Biochemist: The target is a bacterial DUF4160 domain-containing protein: MPTVLNVFGYRFFFYSNDHDPPHIHVEKGNATAKFLLRPIELVKSKGFGAKDLKEIRKFIELYQLTLERSWNEYFDNK

The starting antibody Fv: VH: DVQLQESGPSLVKPSQTLSLTCSVTGDSVTDINLSWIRKFPGNRLEYMGYVDFDGLTYYNPSLKSRISITRDTSKNQYYLDLNSVTTEDTATYYCANLLNGYWGQGTLVTVSA VL: DIVLTQSPATLSVTPGNSVSLSCRASQSVVELVHWYQQKSHESPRLLIKYATTLQSGIPSRFRGRGRGTRFRLSINSVETEDFGMYFCQQLNGNNITFGGGTKLEIK

Here is the predicted structure of the unmutated complex.
């Protein structure tokens, strides 16, 4: 499970067996969420409040290309 | 549109607790993340810790046994307490929102007998 | 901790010339690097957010680049107001760290 970003307690990562479409998992403490990367869309969330989800979406918007690049590099030819 | 201002004593004796206040205008302490940073003589910056908008804290491990960061939502203020100070704690102390790059003006605290 | 190493420690330059300041991270910080300027008696001023994003009100002669472990701040045609300290800061992790700084001074 490679970590892609780690900001103010938010860990952005992939599971080793993740599948298309490209997405990112986020955790902080016991809270978790999953977002699609194109378009950016919350798929599911457990334990995050609205302010956390707003901040998470902001980071994903800022780093969308980095996250997509990391997805492609990790899952390339797999 | 967020303004931060540090306040507190400029002189603290060794072994005492350094206590500072960060006053916030233009936003609520429940809507921003706030960090404390200090700058030593010689221009070295040290991150001390943060409190997030949910009130969860992180402290630099080098300070963990001595530091406390708290807030008062009714006064819209943050507080820094640093226990058992020595002369090595002499520094300019800043509160800051590091995600957006807003810093207070800083307050010099001298620890001296 | 992620150690940020800034070089050179001091950089002397004649106004009008261009400079490049280095920040190297001990492990990848992706693009989570901010650059600050701090002049005497002032608070740090955010110049560049997330390695490359120039902040509002910062002159276009400032440019940031880098990803992973190597980052640079360039100043084209240095002006007298640019002299002072420059710090890089990383945000990849809970324990935020700063570089030791580069002092930009007149030659």
């Amino acid at each position: 499970m490679p970590t892609v970003l780690n900001v103010f307690g938010y860990r952005f990562f992939f599971y080793s067996n993740d599948h298309d479409p490209p997405h990112i998992h986020v955790e902080k403490g016991n809270a978790t969420a999953k977002f699609l990367l194109r378009p950016i869309e919350l798929v599911k969330s457990k334990g995050f409040g609205a302010k956390d989800l707003k901040e998470i979406r902001k980071f994903i918007e800022l780093y969308q290309l980095t996250l997509e690049r990391s997805w492609n590099e990790y899952f390339d030819n797999k | 549109d967020v303004q931060l201002q540090e306040s507190g004593p400029s002189l603290v004796k060794p072994s005492q607790t350094l206590s500072l206040t960060c006053s916030v205008t233009g936003d609520s302490v429940t809507d921003i993340n706030l960090s404390w940073i200090r700058k030593f003589p010689g221009n070295r910056l040290e991150y001390m810790g943060y409190v997030d908008f949910d009130g969860l804290t992180y402290y630099n491990p080098s300070l963990k046994s001595r530091i406390s960061i708290t807030r008062d939502t009714s006064k819209n203020q943050y507080y820094l307490d640093l226990n058992s100070v020595t002369t090595e704690d002499t520094a300019t102390y800043y509160c800051a929102n590091l995600l957006n790059g807003y810093w207070g003006q800083g307050t010099l605290v001298t620890v001296s007998a | 901790d992620i150690v940020l190493t800034q070089s050179p420690a001091t950089l002397s330059v004649t106004p009008g010339n261009s400079v490049s300041l280095s920040c190297r991270a001990s492990q990848s910080v992706v693009e989570l690097v901010h650059w600050y300027q701090q002049k005497s008696h002032e608070s740090p001023r955010l110049l560049i957010k997330y390695a490359t994003t120039l902040q509002s009100g910062i002159p276009s002669r400032f440019r940031g680049r880098g990803r992973g472990t190597r980052f640079r701040l360039s100043i084209n045609s240095v002006e007298t107001e640019d002299f002072g300290m420059y710090f890089c800061q990383q945000l990849n992790g809970n324990n935020i760290t700063f570089g030791g700084g580069t002092k930009l001074e007149i030659k």

Where do they meet?

Structural biologist: The site spans target strand residues V4 to V7, Y10 and K28, loop residues F8 and G9, and helical residues from K51 to R69. Antibody residues carry HC or LC, numbered sequentially along each chain; all others are the target's. Every structure and outcome here is computed, not measured.

Biochemist: Round one mutates HC S35F, HC F53W, LC L32S and LC Y50F. What do the originals touch?

Structural biologist: HC S35 grazes F8, and HC F53 lies against K51, D52 and E55. LC L32 contacts L5, V7 and Y63, and LC Y50 meets L62 and Y63. The variant comes out behind the template, our best design so far. It has no reliable placement, so the cause is unclear.

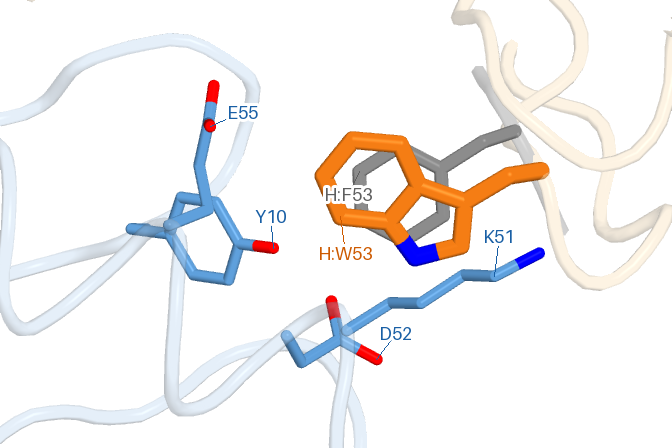
HC F53W near target Y10, K51, D52 and E55, with the old side chain gray, the new orange and target residues blue. In every panel, a dashed line is a polar contact in that particular model; the discussion ignores those that don't recur across predictions.

Biochemist: What about HC Y50F, LC L32P and LC Y50W?

Structural biologist: HC Y50, in CDR-H2, rests on F8; the LC pair touch Y63 and its neighbours. The set is predicted to be deleterious, with no dependable pose. Proline might distort CDR-L1, but nothing isolates it.

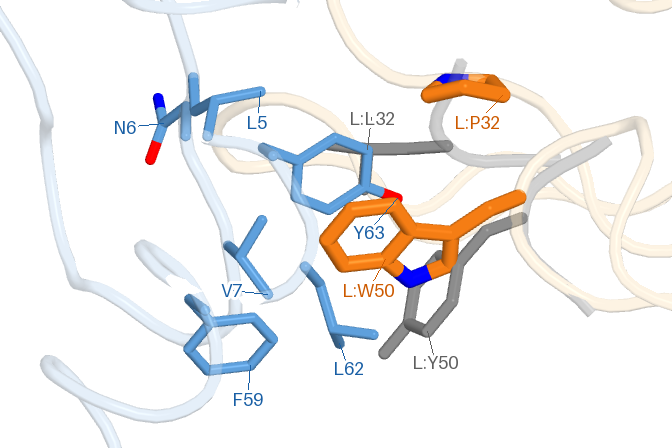
LC Y50W and L32P, overlaid on the template pose, near target L5, V7, L62 and Y63.

Biochemist: Next are HC D31A, HC F53W and LC L32F.

Structural biologist: HC D31, in CDR-H1, forms a salt bridge with K51, which HC F53 also touches; LC L32 sits by Y63. This is inferior by the score. The docking is uncertain, though alanine cannot keep that charge pair.

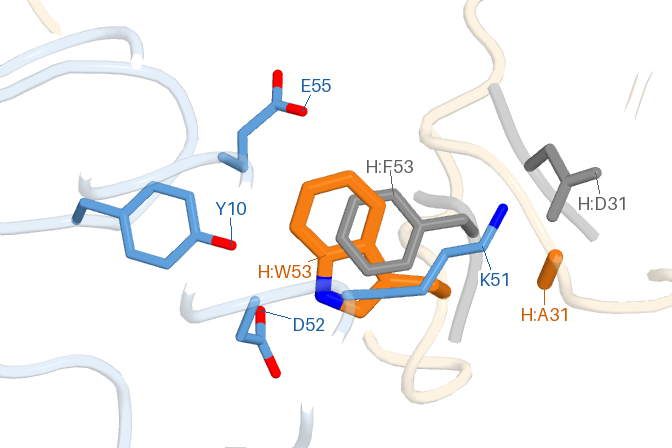
HC F53W and D31A beside target Y10, K51, D52 and E55.

Biochemist: And HC N33I and D54N, with LC N94E and I96P?

Structural biologist: HC N33 skims F8, and HC D54 sits near the like-charged target D52. In CDR-L3, LC N94 hydrogen-bonds to the G9 backbone and LC I96 contacts F8. The variant comes out far ahead in the prediction and becomes the template.

HC I33 and LC P96 both nestle against F8, HC N54 hydrogen-bonds to target D52, and HC Y50 gains a bond to the F8 backbone. LC E94 only brushes N6, while LC L32 loses L5 and V7. Relieved repulsion and better nonpolar cover for F8 plausibly help, though no single mutation can claim the gain.

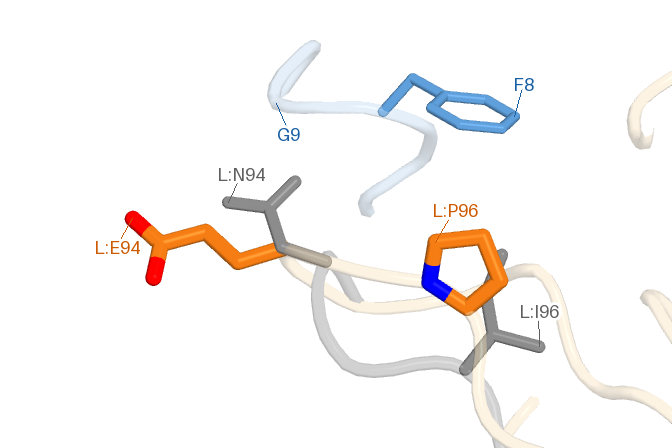
LC N94E and I96P near target F8 and G9.

Biochemist: Round five brings HC D31S, I33M and Y50W, plus LC L91D.

Structural biologist: HC D31 pairs with K51, and the other three surround F8. The combination is predicted to be strongly deleterious, and no trustworthy pose emerges. Putting a carboxylate against a phenyl ring could be costly, as could losing the salt bridge.

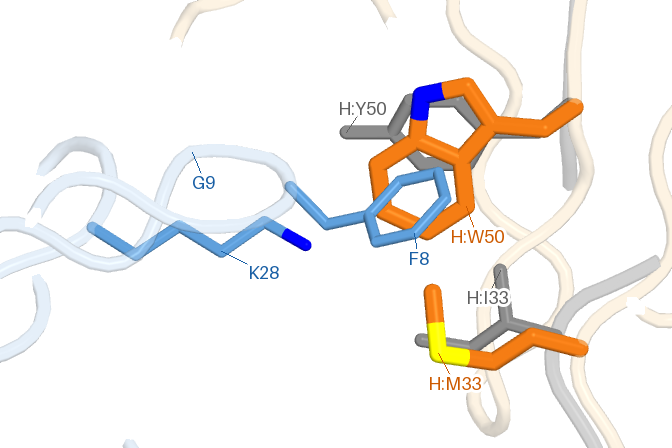
HC Y50W and I33M, overlaid on the template pose, near target F8, G9 and K28.

Biochemist: How about HC T30Y with LC G93S and E94H?

Structural biologist: HC T30 hydrogen-bonds to K51, LC G93 pairs backbone to backbone with N6, and LC E94 brushes N6. This falls behind in the prediction. LC S93 keeps the backbone bond, but HC Y30 only grazes K51, LC H94 only grazes G9, and LC L91 loses F8. That loosening around F8 may matter.

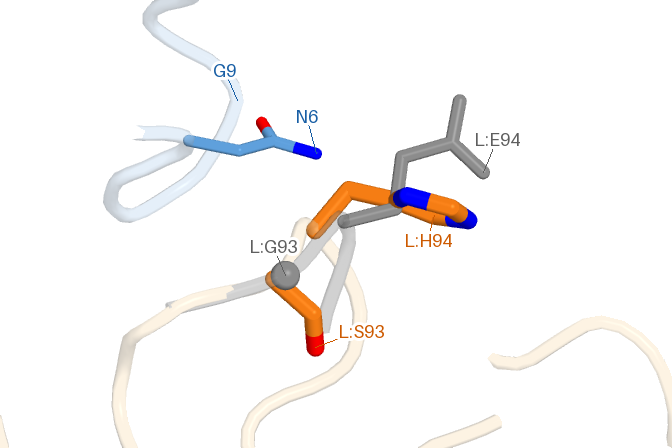
LC G93S and E94H near target N6 and G9.

Biochemist: Then HC Y58E, LC Q55D and LC N92Y?

Structural biologist: The first two positions have no lasting target contact; LC N92 touches L5 and bonds to the N6 backbone. By the score, the variant is inferior. The new acids engage nothing, LC Y92 just reaches V4, LC V30 loses L5, and LC P96 loses F8. Perhaps the bulky ring unsettles its neighbours.

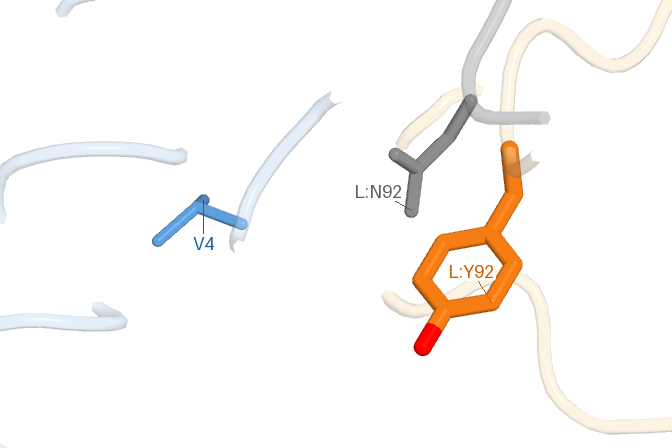
LC N92Y near target V4, with the old binder overlaid on the new pose.

Biochemist: Suppose the mutations are all LC: E31Q, N92L, G93T and E94N.

Structural biologist: LC E31, in CDR-L1, leans on Y63, and the other three run alongside N6. The result lands far behind in the prediction, without a credible pose. Branched threonine might strain a backbone that suits glycine.

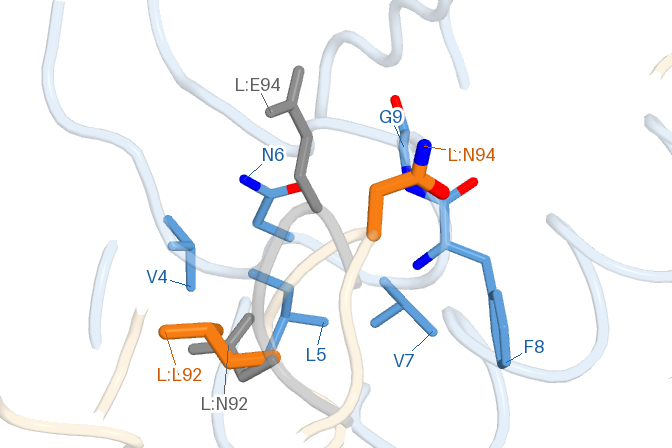
LC N92L and E94N, overlaid on the template pose, along target V4 to G9.

Biochemist: What happens with HC T30A, HC F53W and LC Y50F?

Structural biologist: HC T30 bonds to K51, HC F53 covers K51, D52 and E55, and LC Y50, in CDR-L2, touches L62. Together they are predicted to be neutral, so the template stays. HC A30 loses contact, HC W53 keeps the ring's partners and adds hydrogen bonds to Y10 and D52, and LC F50 retains L62. Gains may offset losses. Both aromatic swaps seem tolerable here, which points suspicion in round one toward HC S35F or LC L32S.

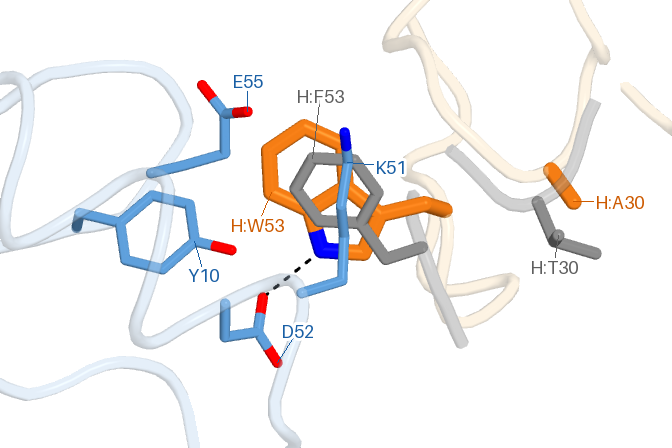
HC F53W and T30A near target Y10, K51, D52 and E55.

Biochemist: Round ten has HC S35R, HC D52N and LC L91Y.

Structural biologist: HC S35 borders F8, LC L91 presses against it, and HC D52 forms a salt bridge with K28. The variant is far inferior by the score. Its placement is unresolved, but crowding F8 and removing the charge opposite K28 are both plausible costs.

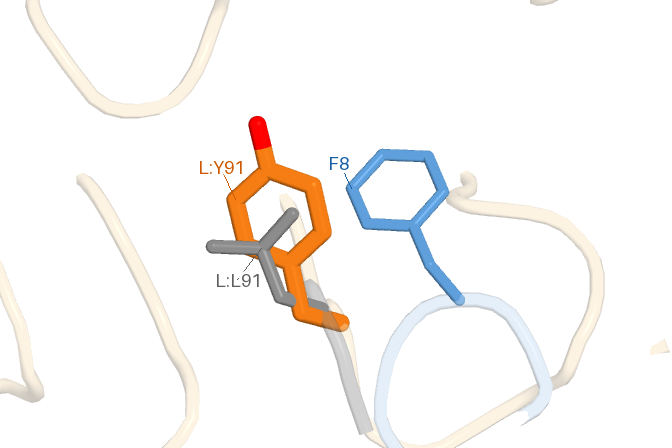
LC L91Y, overlaid on the template pose, beside target F8.

Biochemist: And HC Y58E with LC E31S and N92S?

Structural biologist: HC Y58 has no stable partner, LC E31 rests on Y63, and LC N92 engages L5 and the N6 backbone. These are predicted to be beneficial, and all three enter the template.

LC S31 hydrogen-bonds to Y63, LC S92 only skims N6, and HC E58 still engages nothing. HC D52 also ends up near the like-charged target D52. The short serine may suit Y63 better than glutamate, though it is not isolated. The asparagine's bond appears dispensable, so its loss alone is unlikely to explain round seven.

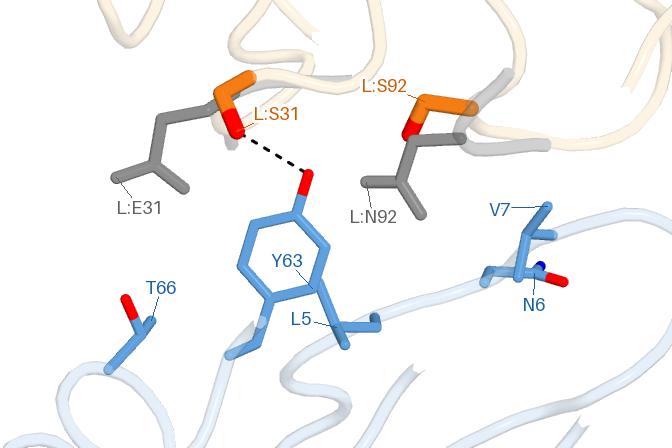
LC E31S and N92S near target L5, N6, V7, Y63 and T66.

Biochemist: What of HC I33N, HC N54D and LC S31E?

Structural biologist: The current residues contact F8, target D52 and Y63, respectively. Restoring the starting ones comes out far behind in the prediction. No firm pose results, but the loss suggests that at least one of these positions matters to the earlier gains.

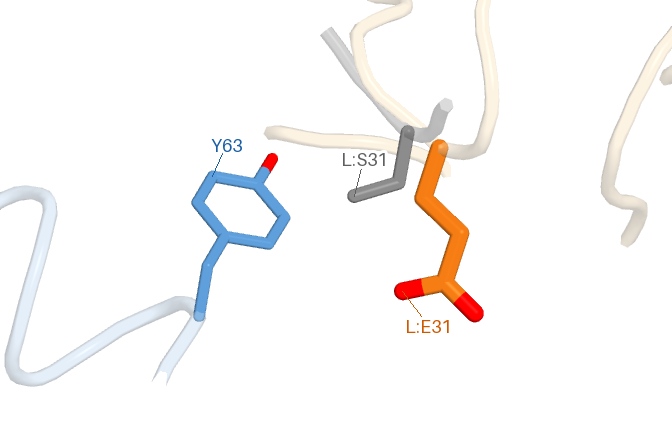
LC S31E, overlaid on the template pose, beside target Y63.

Biochemist: Now HC N54D with LC L32F and G93E.

Structural biologist: HC N54 bonds to target D52, LC L32 touches Y63, and LC G93 pairs with the N6 backbone. The predicted effect is strongly deleterious, with the docking again unsettled. Renewed repulsion from target D52 would fit, as would crowding at either LC position.

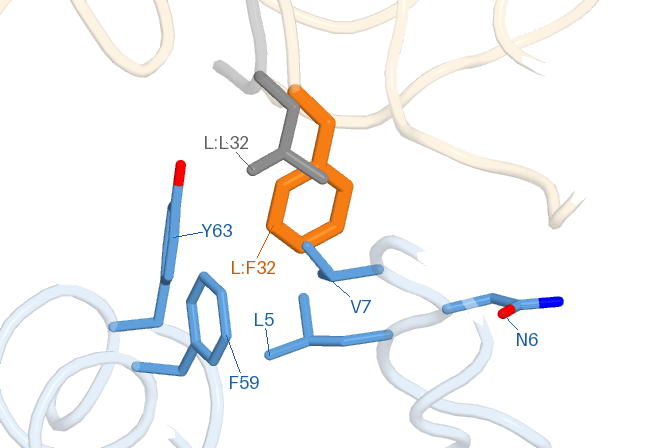
LC L32F among target L5, N6, V7, F59 and Y63.

Biochemist: How do HC D31W and S35Y fare with LC S92H and G93T?

Structural biologist: HC D31 holds K51, HC S35 edges F8, and the LC pair lie along N6. This variant is much inferior by the score and cannot be placed reliably. Every side chain grows and a salt bridge becomes impossible, so several causes could contribute.

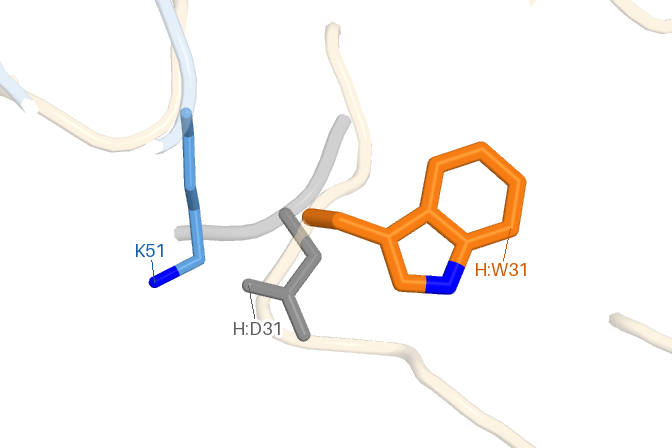
HC D31W, overlaid on the template pose, beside target K51.

Biochemist: And LC Y50V, S92K and G93Q?

Structural biologist: LC Y50 lies against F59 and L62, LC S92 skims N6, and LC G93 bonds to its backbone. The variant trails far behind in the prediction. The pose shifts: LC V50 touches L62 and Y63, LC K92 takes over the backbone bond, and LC Q93 only grazes N6 and V7. HC L99 loses F8 and LC V30 loses L5. New hydrogen bonds from HC T30 to K51 and HC Y50 to the G9 backbone apparently do not compensate.

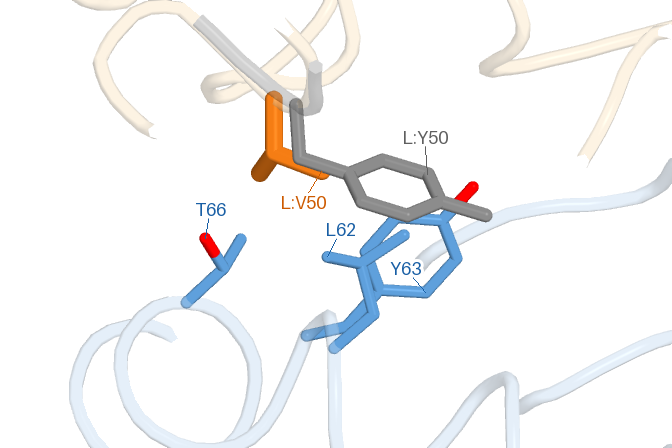
LC Y50V near target L62, Y63 and T66, with the old binder overlaid on the new pose.

Biochemist: Which design is best overall?

Structural biologist: The round eleven template, carrying HC N33I, D54N and Y58E, and LC E31S, N92S, N94E and I96P: VH: DVQLQESGPSLVKPSQTLSLTCSVTGDSVTDIILSWIRKFPGNRLEYMGYVDFNGLTEYNPSLKSRISITRDTSKNQYYLDLNSVTTEDTATYYCANLLNGYWGQGTLVTVSA VL: DIVLTQSPATLSVTPGNSVSLSCRASQSVVSLVHWYQQKSHESPRLLIKYATTLQSGIPSRFRGRGRGTRFRLSINSVETEDFGMYFCQQLSGENPTFGGGTKLEIK

It comes out far ahead of the start in the prediction, with a moderately confident interface.

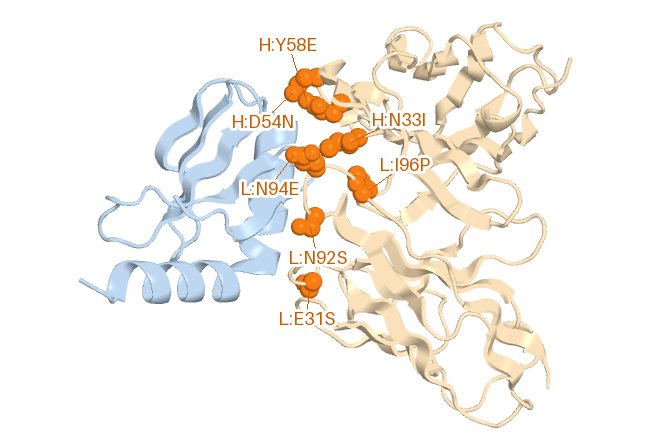
The final complex, with the target pale blue, the binder pale orange and side chains that differ from the start as orange spheres.

Biochemist: So what does this target want?

Structural biologist: The predictions favor nonpolar cover around F8, from HC I33, Y50, L98 and L99 and LC L91 and P96. They favor acids at HC 31 and 52 facing K51 and K28, an aromatic at HC 53, and neutral asparagine at HC 54 opposite target D52. Along F59, L62 and Y63, they favor an aromatic at LC 50, leucine at LC 32 and a small hydrogen-bonding residue at LC 31. Beside N6, they favor serine at LC 92 and glycine at LC 93.

They disfavor bulk at HC 35, a charge or large ring at LC 91, returning the acid to HC 54, and replacing HC D31, LC L32 or LC G93. Mutations always come in groups here, so each single-position preference remains an inference.